Client: The target is the toxin ParE from Rhodobacterales: MSNVQFTNAARKDLREIFTYTTKTWGIVQARQYSEQLKQHTIAIGELRAHSKPILGASADVHQSHCRKHIFVFERKGDKVLIVRILHEAMDIPRHLKLDS

The starting minibinder is: HIDYRAILSIIMEPKEEIAAEARDPGADKGELAQEVRNLLYVNEEYIKALDSDPGARDLGDLRERAEELRAYLEALLARLQ

In silico complex, binder last:
């Protein structure tokens, strides 16, 4: 299994997503959605997830879409750091502060 | 059909991390208090799901763990306010 780690911000994003999905869909569906996100982190680490660079970010920073959310991650060699997990409707550069 | 044990594991995962952050004098207590309130909300929805599902009536161990989690989170929230 690849070396995939999460920043504190990404772990907080996951907690917020679980709360929101529980409120919106109920606890059973929220768990199912959480499992989908977990499987997507595995896919990113195994180079099986579709990903693309983020305009204005360094070449090491990518995004990958899963359901309603976008994983923002850094890849250096075979190591992956999940930086944020943002709702697909968010303005990603603004939430990453890439232009400052 | 519903894996209530797996759901409780997800709810329990952030507990120790939030508790450790709460001991940091530099931590944003308002933000942490909100995270604890969110986890309390989710845990209450879990208890409701257990109580409303006839197929879960023999899962008293999970219900006891969820009640213990509630008491723990309420105490943690009181320390953050």
């Amino acid at each position: 299994m690849s070396n995939v780690q999460f920043t504190n911000a990404a772990r907080k994003d996951l907690r917020e997503i679980f709360t929101y999905t529980t409120k919106t869909w109920g606890i059973v569906q929220a768990r199912q959605y959480s499992e989908q996100l977990k499987q997507h982190t595995i896919a990113i680490g195994e180079l099986r997830a579709h990903s693309k660079p983020i305009l204005g970010a360094s070449a090491d920073v990518h995004q990958s879409h899963c359901r309603k959310h976008i994983f923002v991650f850094e890849r250096k060699g075979d190591k992956v750091l999940i930086v944020r997990i943002l709702h697909e409707a968010m303005d990603i550069p603004r939430h990453l502060k890439l232009d400052s | 059909h519903i894996d209530y044990r797996a759901i409780l594991s997800i709810i329990m995962e952030p507990k120790e991390e939030i508790a450790a952050e709460a001991r940091d004098p530099g931590a944003d207590k308002g933000e942490l208090a909100q995270e604890v309130r969110n986890l309390l909300y989710v845990n209450e929805e879990y208890i409701k799901a257990l109580d409303s599902d006839p197929g879960a009536r023999d899962l008293g161990d999970l219900r006891e763990r969820a009640e213990e989690l509630r008491a723990y989170l309420e105490a943690l929230l009181a320390r953050l306010q």

Where do they meet?

Consultant: Two binder helices lie against a helical face of ParE, which offers positive charges at Arg11, Lys12, Arg15, Lys23 and Arg31, and packing surface at Phe18, Thr19, Thr22, Ile27 and Val28. All structures and binding effects here are computed predictions, not measurements. Each variant is compared with the working design, the best so far.

Client: Gain, loss or no change from E21Q with V42Y?

Consultant: A large predicted loss, with no reliable binding pose. Binder Glu21 only grazes the target, whereas Val42 nestles against ParE's Phe18, Thr19 and Thr22. Tyrosine may be too bulky there, though the two replacements aren't separated.

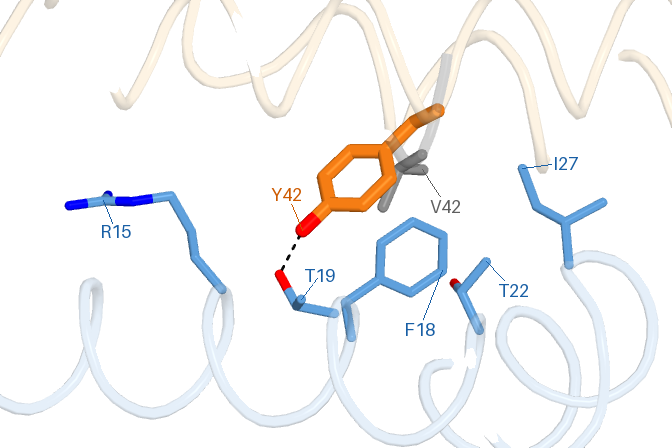
V42Y near target Phe18, Thr19 and Thr22, with the old side chain gray, the new one orange and target residues blue. Here and below, any dashes link polar atoms that lie close in one sampled model; some don't hold up in repeat predictions, and the text doesn't count them.

Client: Any binding penalty from I2Y with I11L?

Consultant: Yes, a predicted penalty. Binder Ile2, in a loop, rests on target Val28, a contact tyrosine doesn't hold. Binder Leu11 skims target Phe18 as isoleucine did, but no longer Ile27. Binder Tyr46 picks up target Ile27, apparently without compensating.

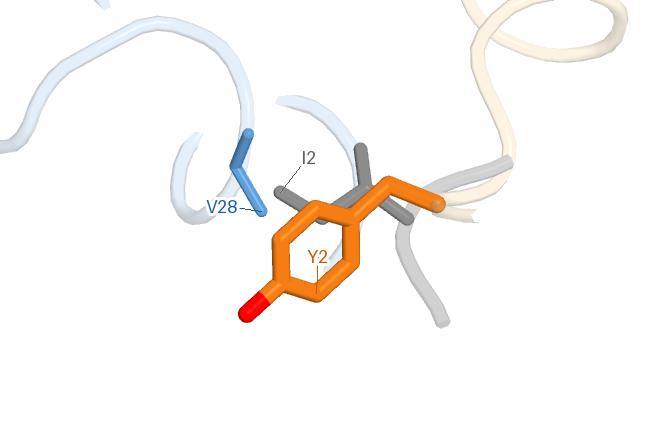
I2Y beside target Val28.

Client: Is the interaction likely to be reinforced by I7W with V42N?

Consultant: No, likely badly undermined, with no dependable pose. Binder Ile7 lies against target Ile27 and Arg31, where tryptophan may not fit, while asparagine puts a polar group into Val42's packing site. Either could be responsible.

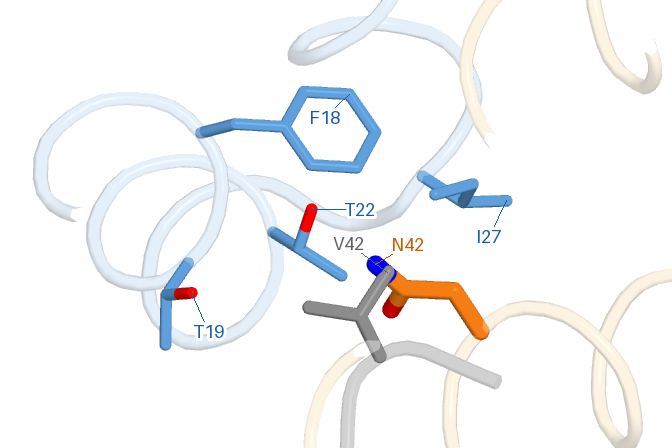
V42N among target Phe18, Thr19, Thr22 and Ile27.

Client: Gain, loss or no change from E17Q?

Consultant: Essentially no predicted change. Binder Glu17 forms salt bridges with target Arg11 and Arg15; neutral glutamine instead hydrogen-bonds to Arg15. The charge seems dispensable here.

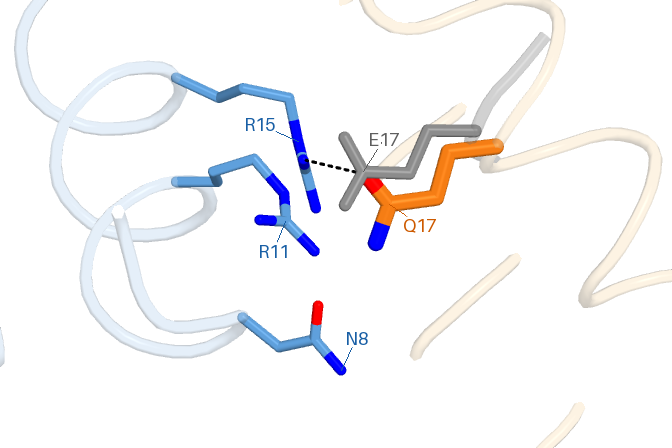
E17Q near target Arg11 and Arg15.

Client: Any penalty from E17Y with Y41W?

Consultant: None predicted, and no bonus either. Binder Tyr17 trades the salt bridges for packing against target Arg15. Binder Trp41 keeps tyrosine's contact with target Lys23 and adds Thr22, while binder Tyr46 reaches target Ile27. The new packing may offset the lost charge pairs.

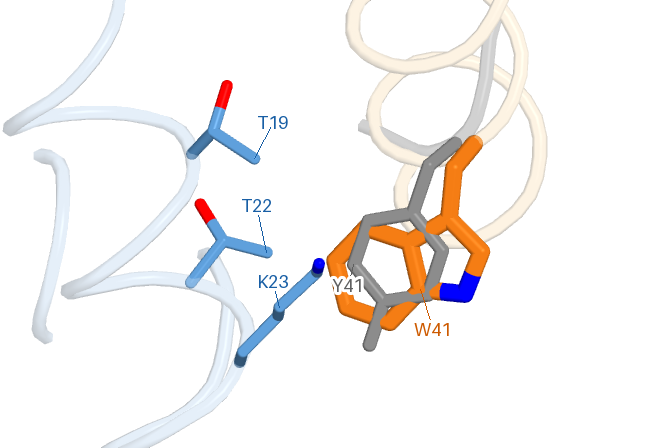
Y41W beside target Thr19, Thr22 and Lys23.

Client: Are A6E and Y41E likely to reinforce the interaction?

Consultant: No, they likely undermine it. Binder Ala6 only brushes target Arg31; glutamate bridges to it but also approaches the target's negative Glu35. Binder Glu41 still lies along target Lys23 and adds a salt bridge. Repulsion, or losing the aromatic ring, may outweigh both bridges.

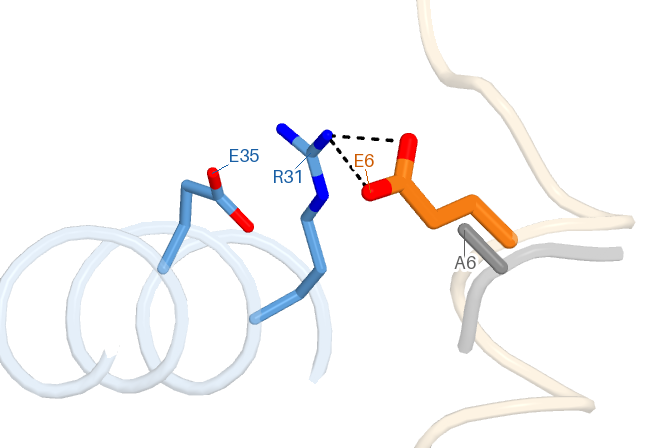
A6E near target Arg31 and Glu35.

Client: Gain, loss or no change from E21M?

Consultant: No real change is predicted. Binder Glu21 is only marginally in touch with target Lys12 and Arg15, and methionine makes no lasting contact, so little seems at stake.

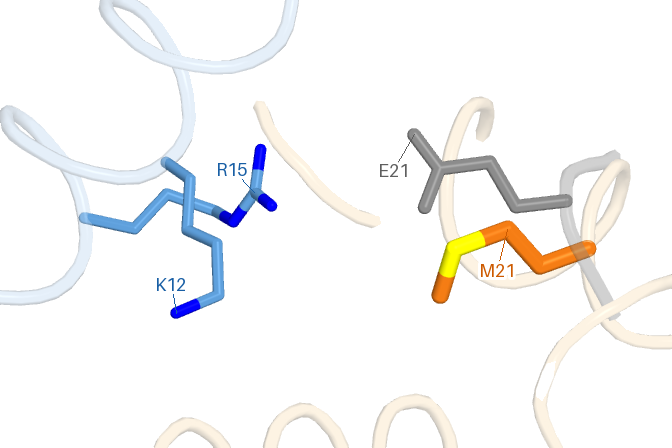
E21M near target Lys12 and Arg15.

Client: Any penalty from D3S with E31W?

Consultant: Yes, a heavy predicted penalty. Binder Glu31 loses its salt bridge to target Lys12, and tryptophan merely grazes ParE's Lys12 and Glu16. Serine drops binder Asp3's faint contact with target Arg31. The lost bridge is a plausible cause, but isn't isolated.

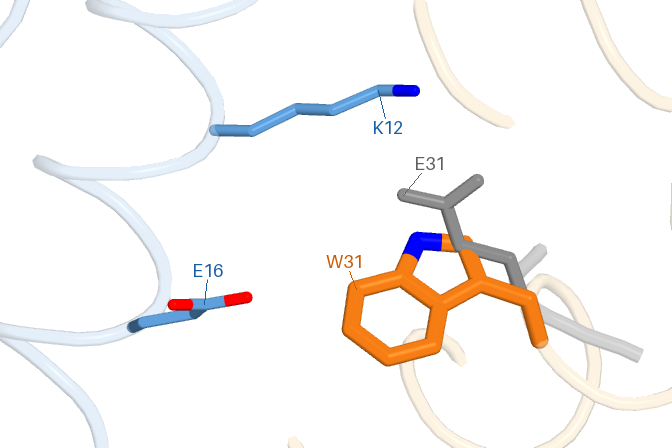
E31W near target Lys12 and Glu16.

Client: Is the interaction likely to be reinforced by P14R with E45P?

Consultant: No, likely severely undermined, and no trustworthy pose emerges. Binder Pro14 sits against target Arg15, where another arginine could be repelled. Binder Glu45 leans on target Thr22, and proline could disrupt its helix.

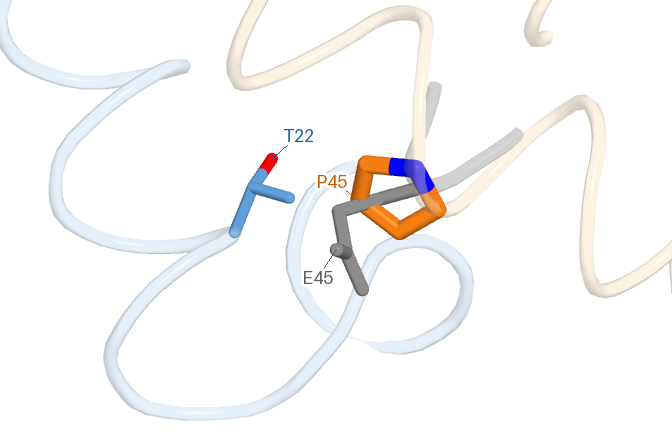
E45P beside target Thr22, overlaid on the working design's pose.

Client: Gain, loss or no change from E31H with V42D?

Consultant: A large predicted loss, without a credible pose. Histidine removes the binder's negative partner for target Lys12, and aspartate would bury a charge near target Phe18. Every Val42 replacement so far fares badly, though always alongside another replacement.

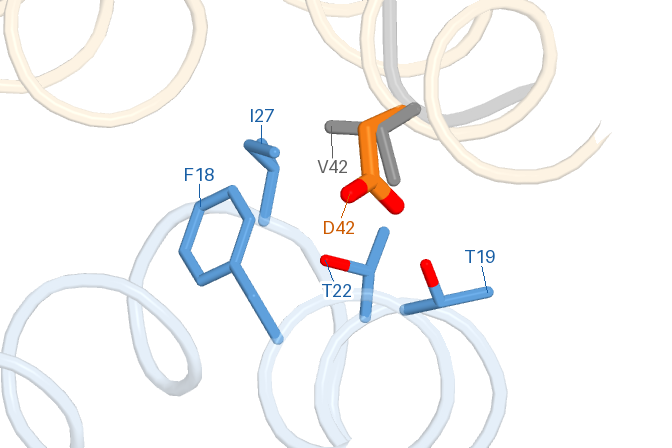
V42D near target Phe18, Thr19 and Thr22, overlaid on the working design's pose.

Client: Any penalty from I18E with E35N?

Consultant: Yes, a steep one is predicted. Binder Ile18 packs against target Arg15, and binder Glu35 bridges to that arginine. In the variant, Glu18 takes over the bridge, Asn35 just skims target Lys12, and binder Tyr46 meets target Ile27. Arg15 may need nonpolar packing as well as a well-placed charge.

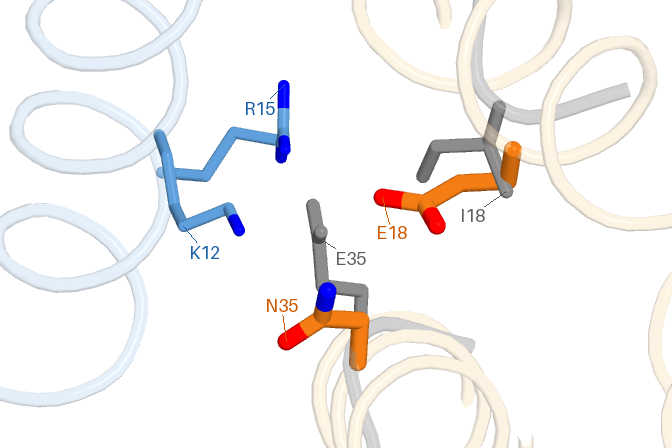
E35N and I18E near target Lys12 and Arg15.

Client: Is P14T likely to reinforce the interaction?

Consultant: Yes, likely reinforced, and it becomes the working design. Threonine lies against target Arg15 as proline did. Binder Glu21 gains a salt bridge to that arginine, while binder Val42 loses target Thr19. Removing a proline may relax the first helix, though the contacts don't establish that.

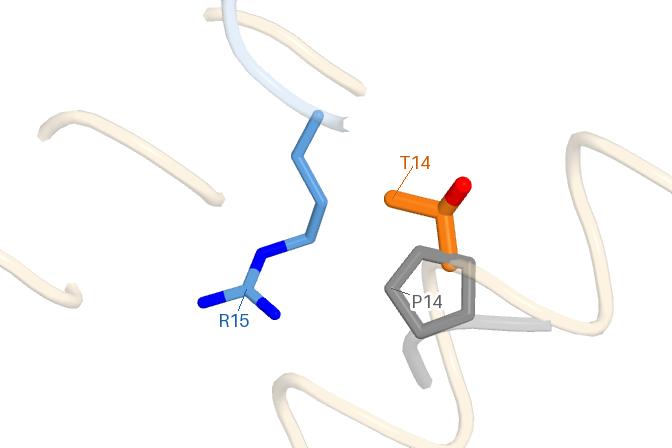
P14T beside target Arg15.

Client: Gain, loss or no change from T14F with E21A?

Consultant: A predicted gain, and both replacements enter the working design. Binder Phe14 keeps target Arg15 and also reaches Phe18, while Ala21 gives up glutamate's bridge to Arg15. Binder Glu13 now pairs with target Arg11, and binder Ile18 and Val42 regain target Arg15 and Thr19, respectively. An aromatic ring plausibly suits the neighboring arginine and phenylalanine, but the credit belongs to the pair.

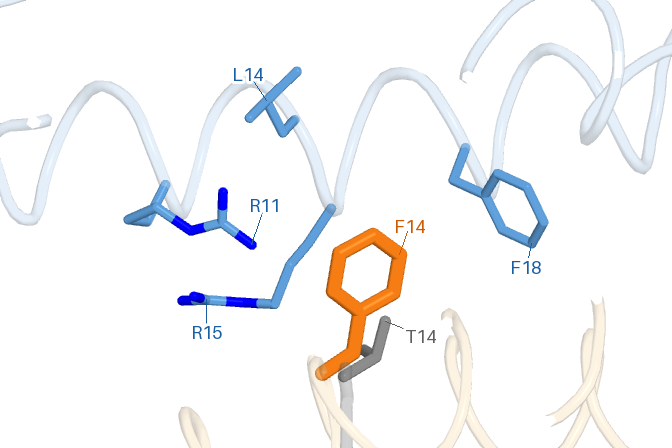
T14F among target Arg11, Leu14, Arg15 and Phe18.

Client: Any penalty from F14D with E17K?

Consultant: Yes, a large predicted penalty, and the binder shifts. Its Asp14 touches target Arg15 but loses Phe18. Binder Lys17 forfeits glutamate's bridges to target Arg11 and Arg15, and binder Glu13 loses its bridge too. Neutral residues were tolerated at 17, so charge reversal or the missing ring is the likelier cause.

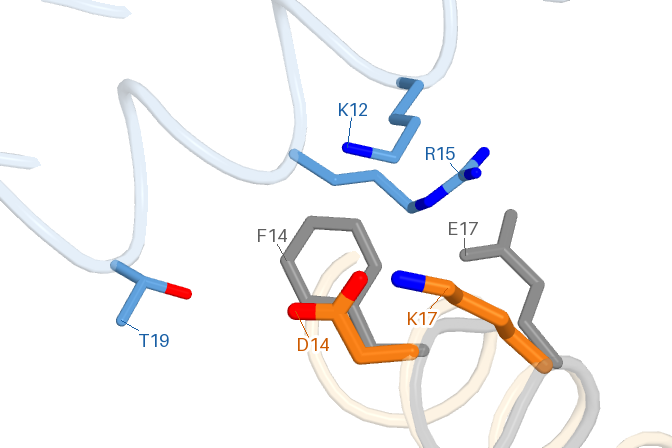
F14D and E17K near target Lys12, Arg15 and Thr19, with the earlier binder overlaid on the variant's pose.

Client: Are I10V and I11R likely to reinforce the interaction?

Consultant: No, they likely undermine it greatly, leaving no convincing pose. Binder Ile10 presses on target Phe18, and Ile11 sits at its fringe. Valine shortens the first side chain, and arginine puts charge beside a nonpolar patch; either might hurt.

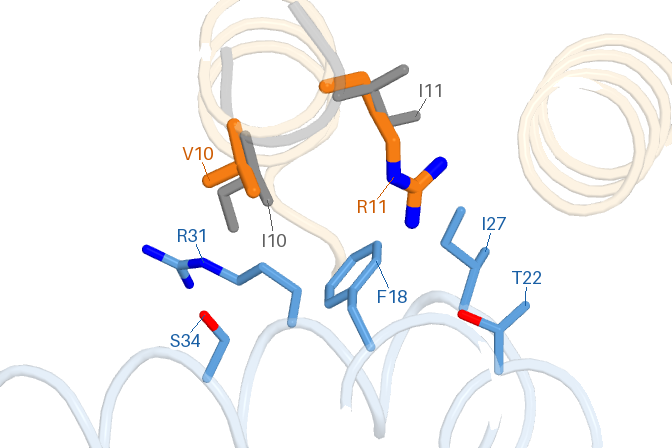
I10V and I11R near target Phe18, Ile27 and Arg31, overlaid on the working design's pose.

Client: Gain, loss or no change from N38K?

Consultant: About no change is predicted, so Asn38 stays. Lysine keeps asparagine's contact with target Thr19 and adds packing and a salt bridge with target Glu16. However, binder Glu35 now sits near that same glutamate, and binder Val42 loses target Thr22, perhaps canceling the benefit.

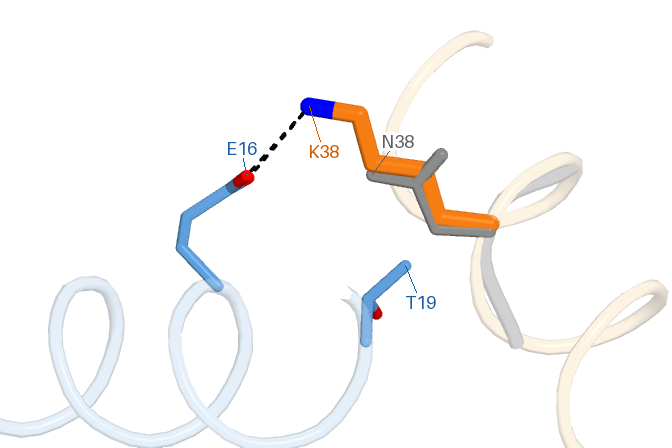
N38K near target Glu16 and Thr19.

Client: Which design comes out best?

Consultant: The one carrying P14F and E21A relative to the start. It is predicted to be far better, with a confidently modeled interface: HIDYRAILSIIMEFKEEIAAAARDPGADKGELAQEVRNLLYVNEEYIKALDSDPGARDLGDLRERAEELRAYLEALLARLQ

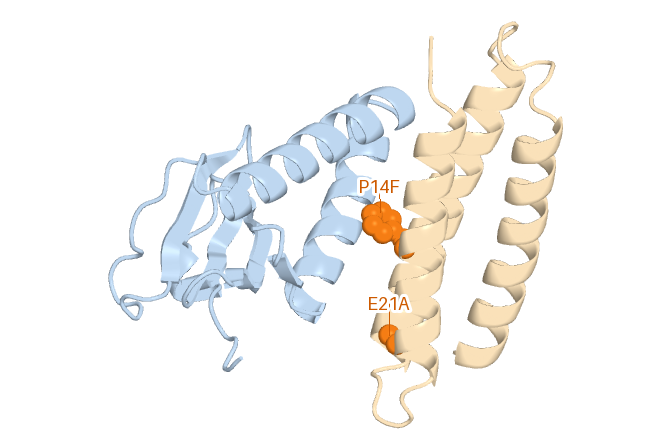
The final complex, with the target pale blue, the binder pale orange and side chains that differ from the start as orange spheres.

Client: What does this target want from a binder?

Consultant: The predictions favor nonpolar packing around target Phe18, from binder Ile10, Phe14 and a compact Val42, with Phe14 and Ile18 against target Arg15. Binder Ile2 and Ile7 cover target Val28 and Ile27, and an aromatic at binder position 41 suits target Lys23. Binder Glu13, Glu17 and Glu35 complement target Arg11 and Arg15, although position 17 tolerates neutral residues and 21 needs no charge.

Though mostly from paired replacements, the predictions argue against bulk or polarity at binder position 42, positive charge facing the target's arginines, proline at 45, and removing binder Glu31 or Glu35. They also disfavor adding salt bridges at the expense of packing or beside a like charge.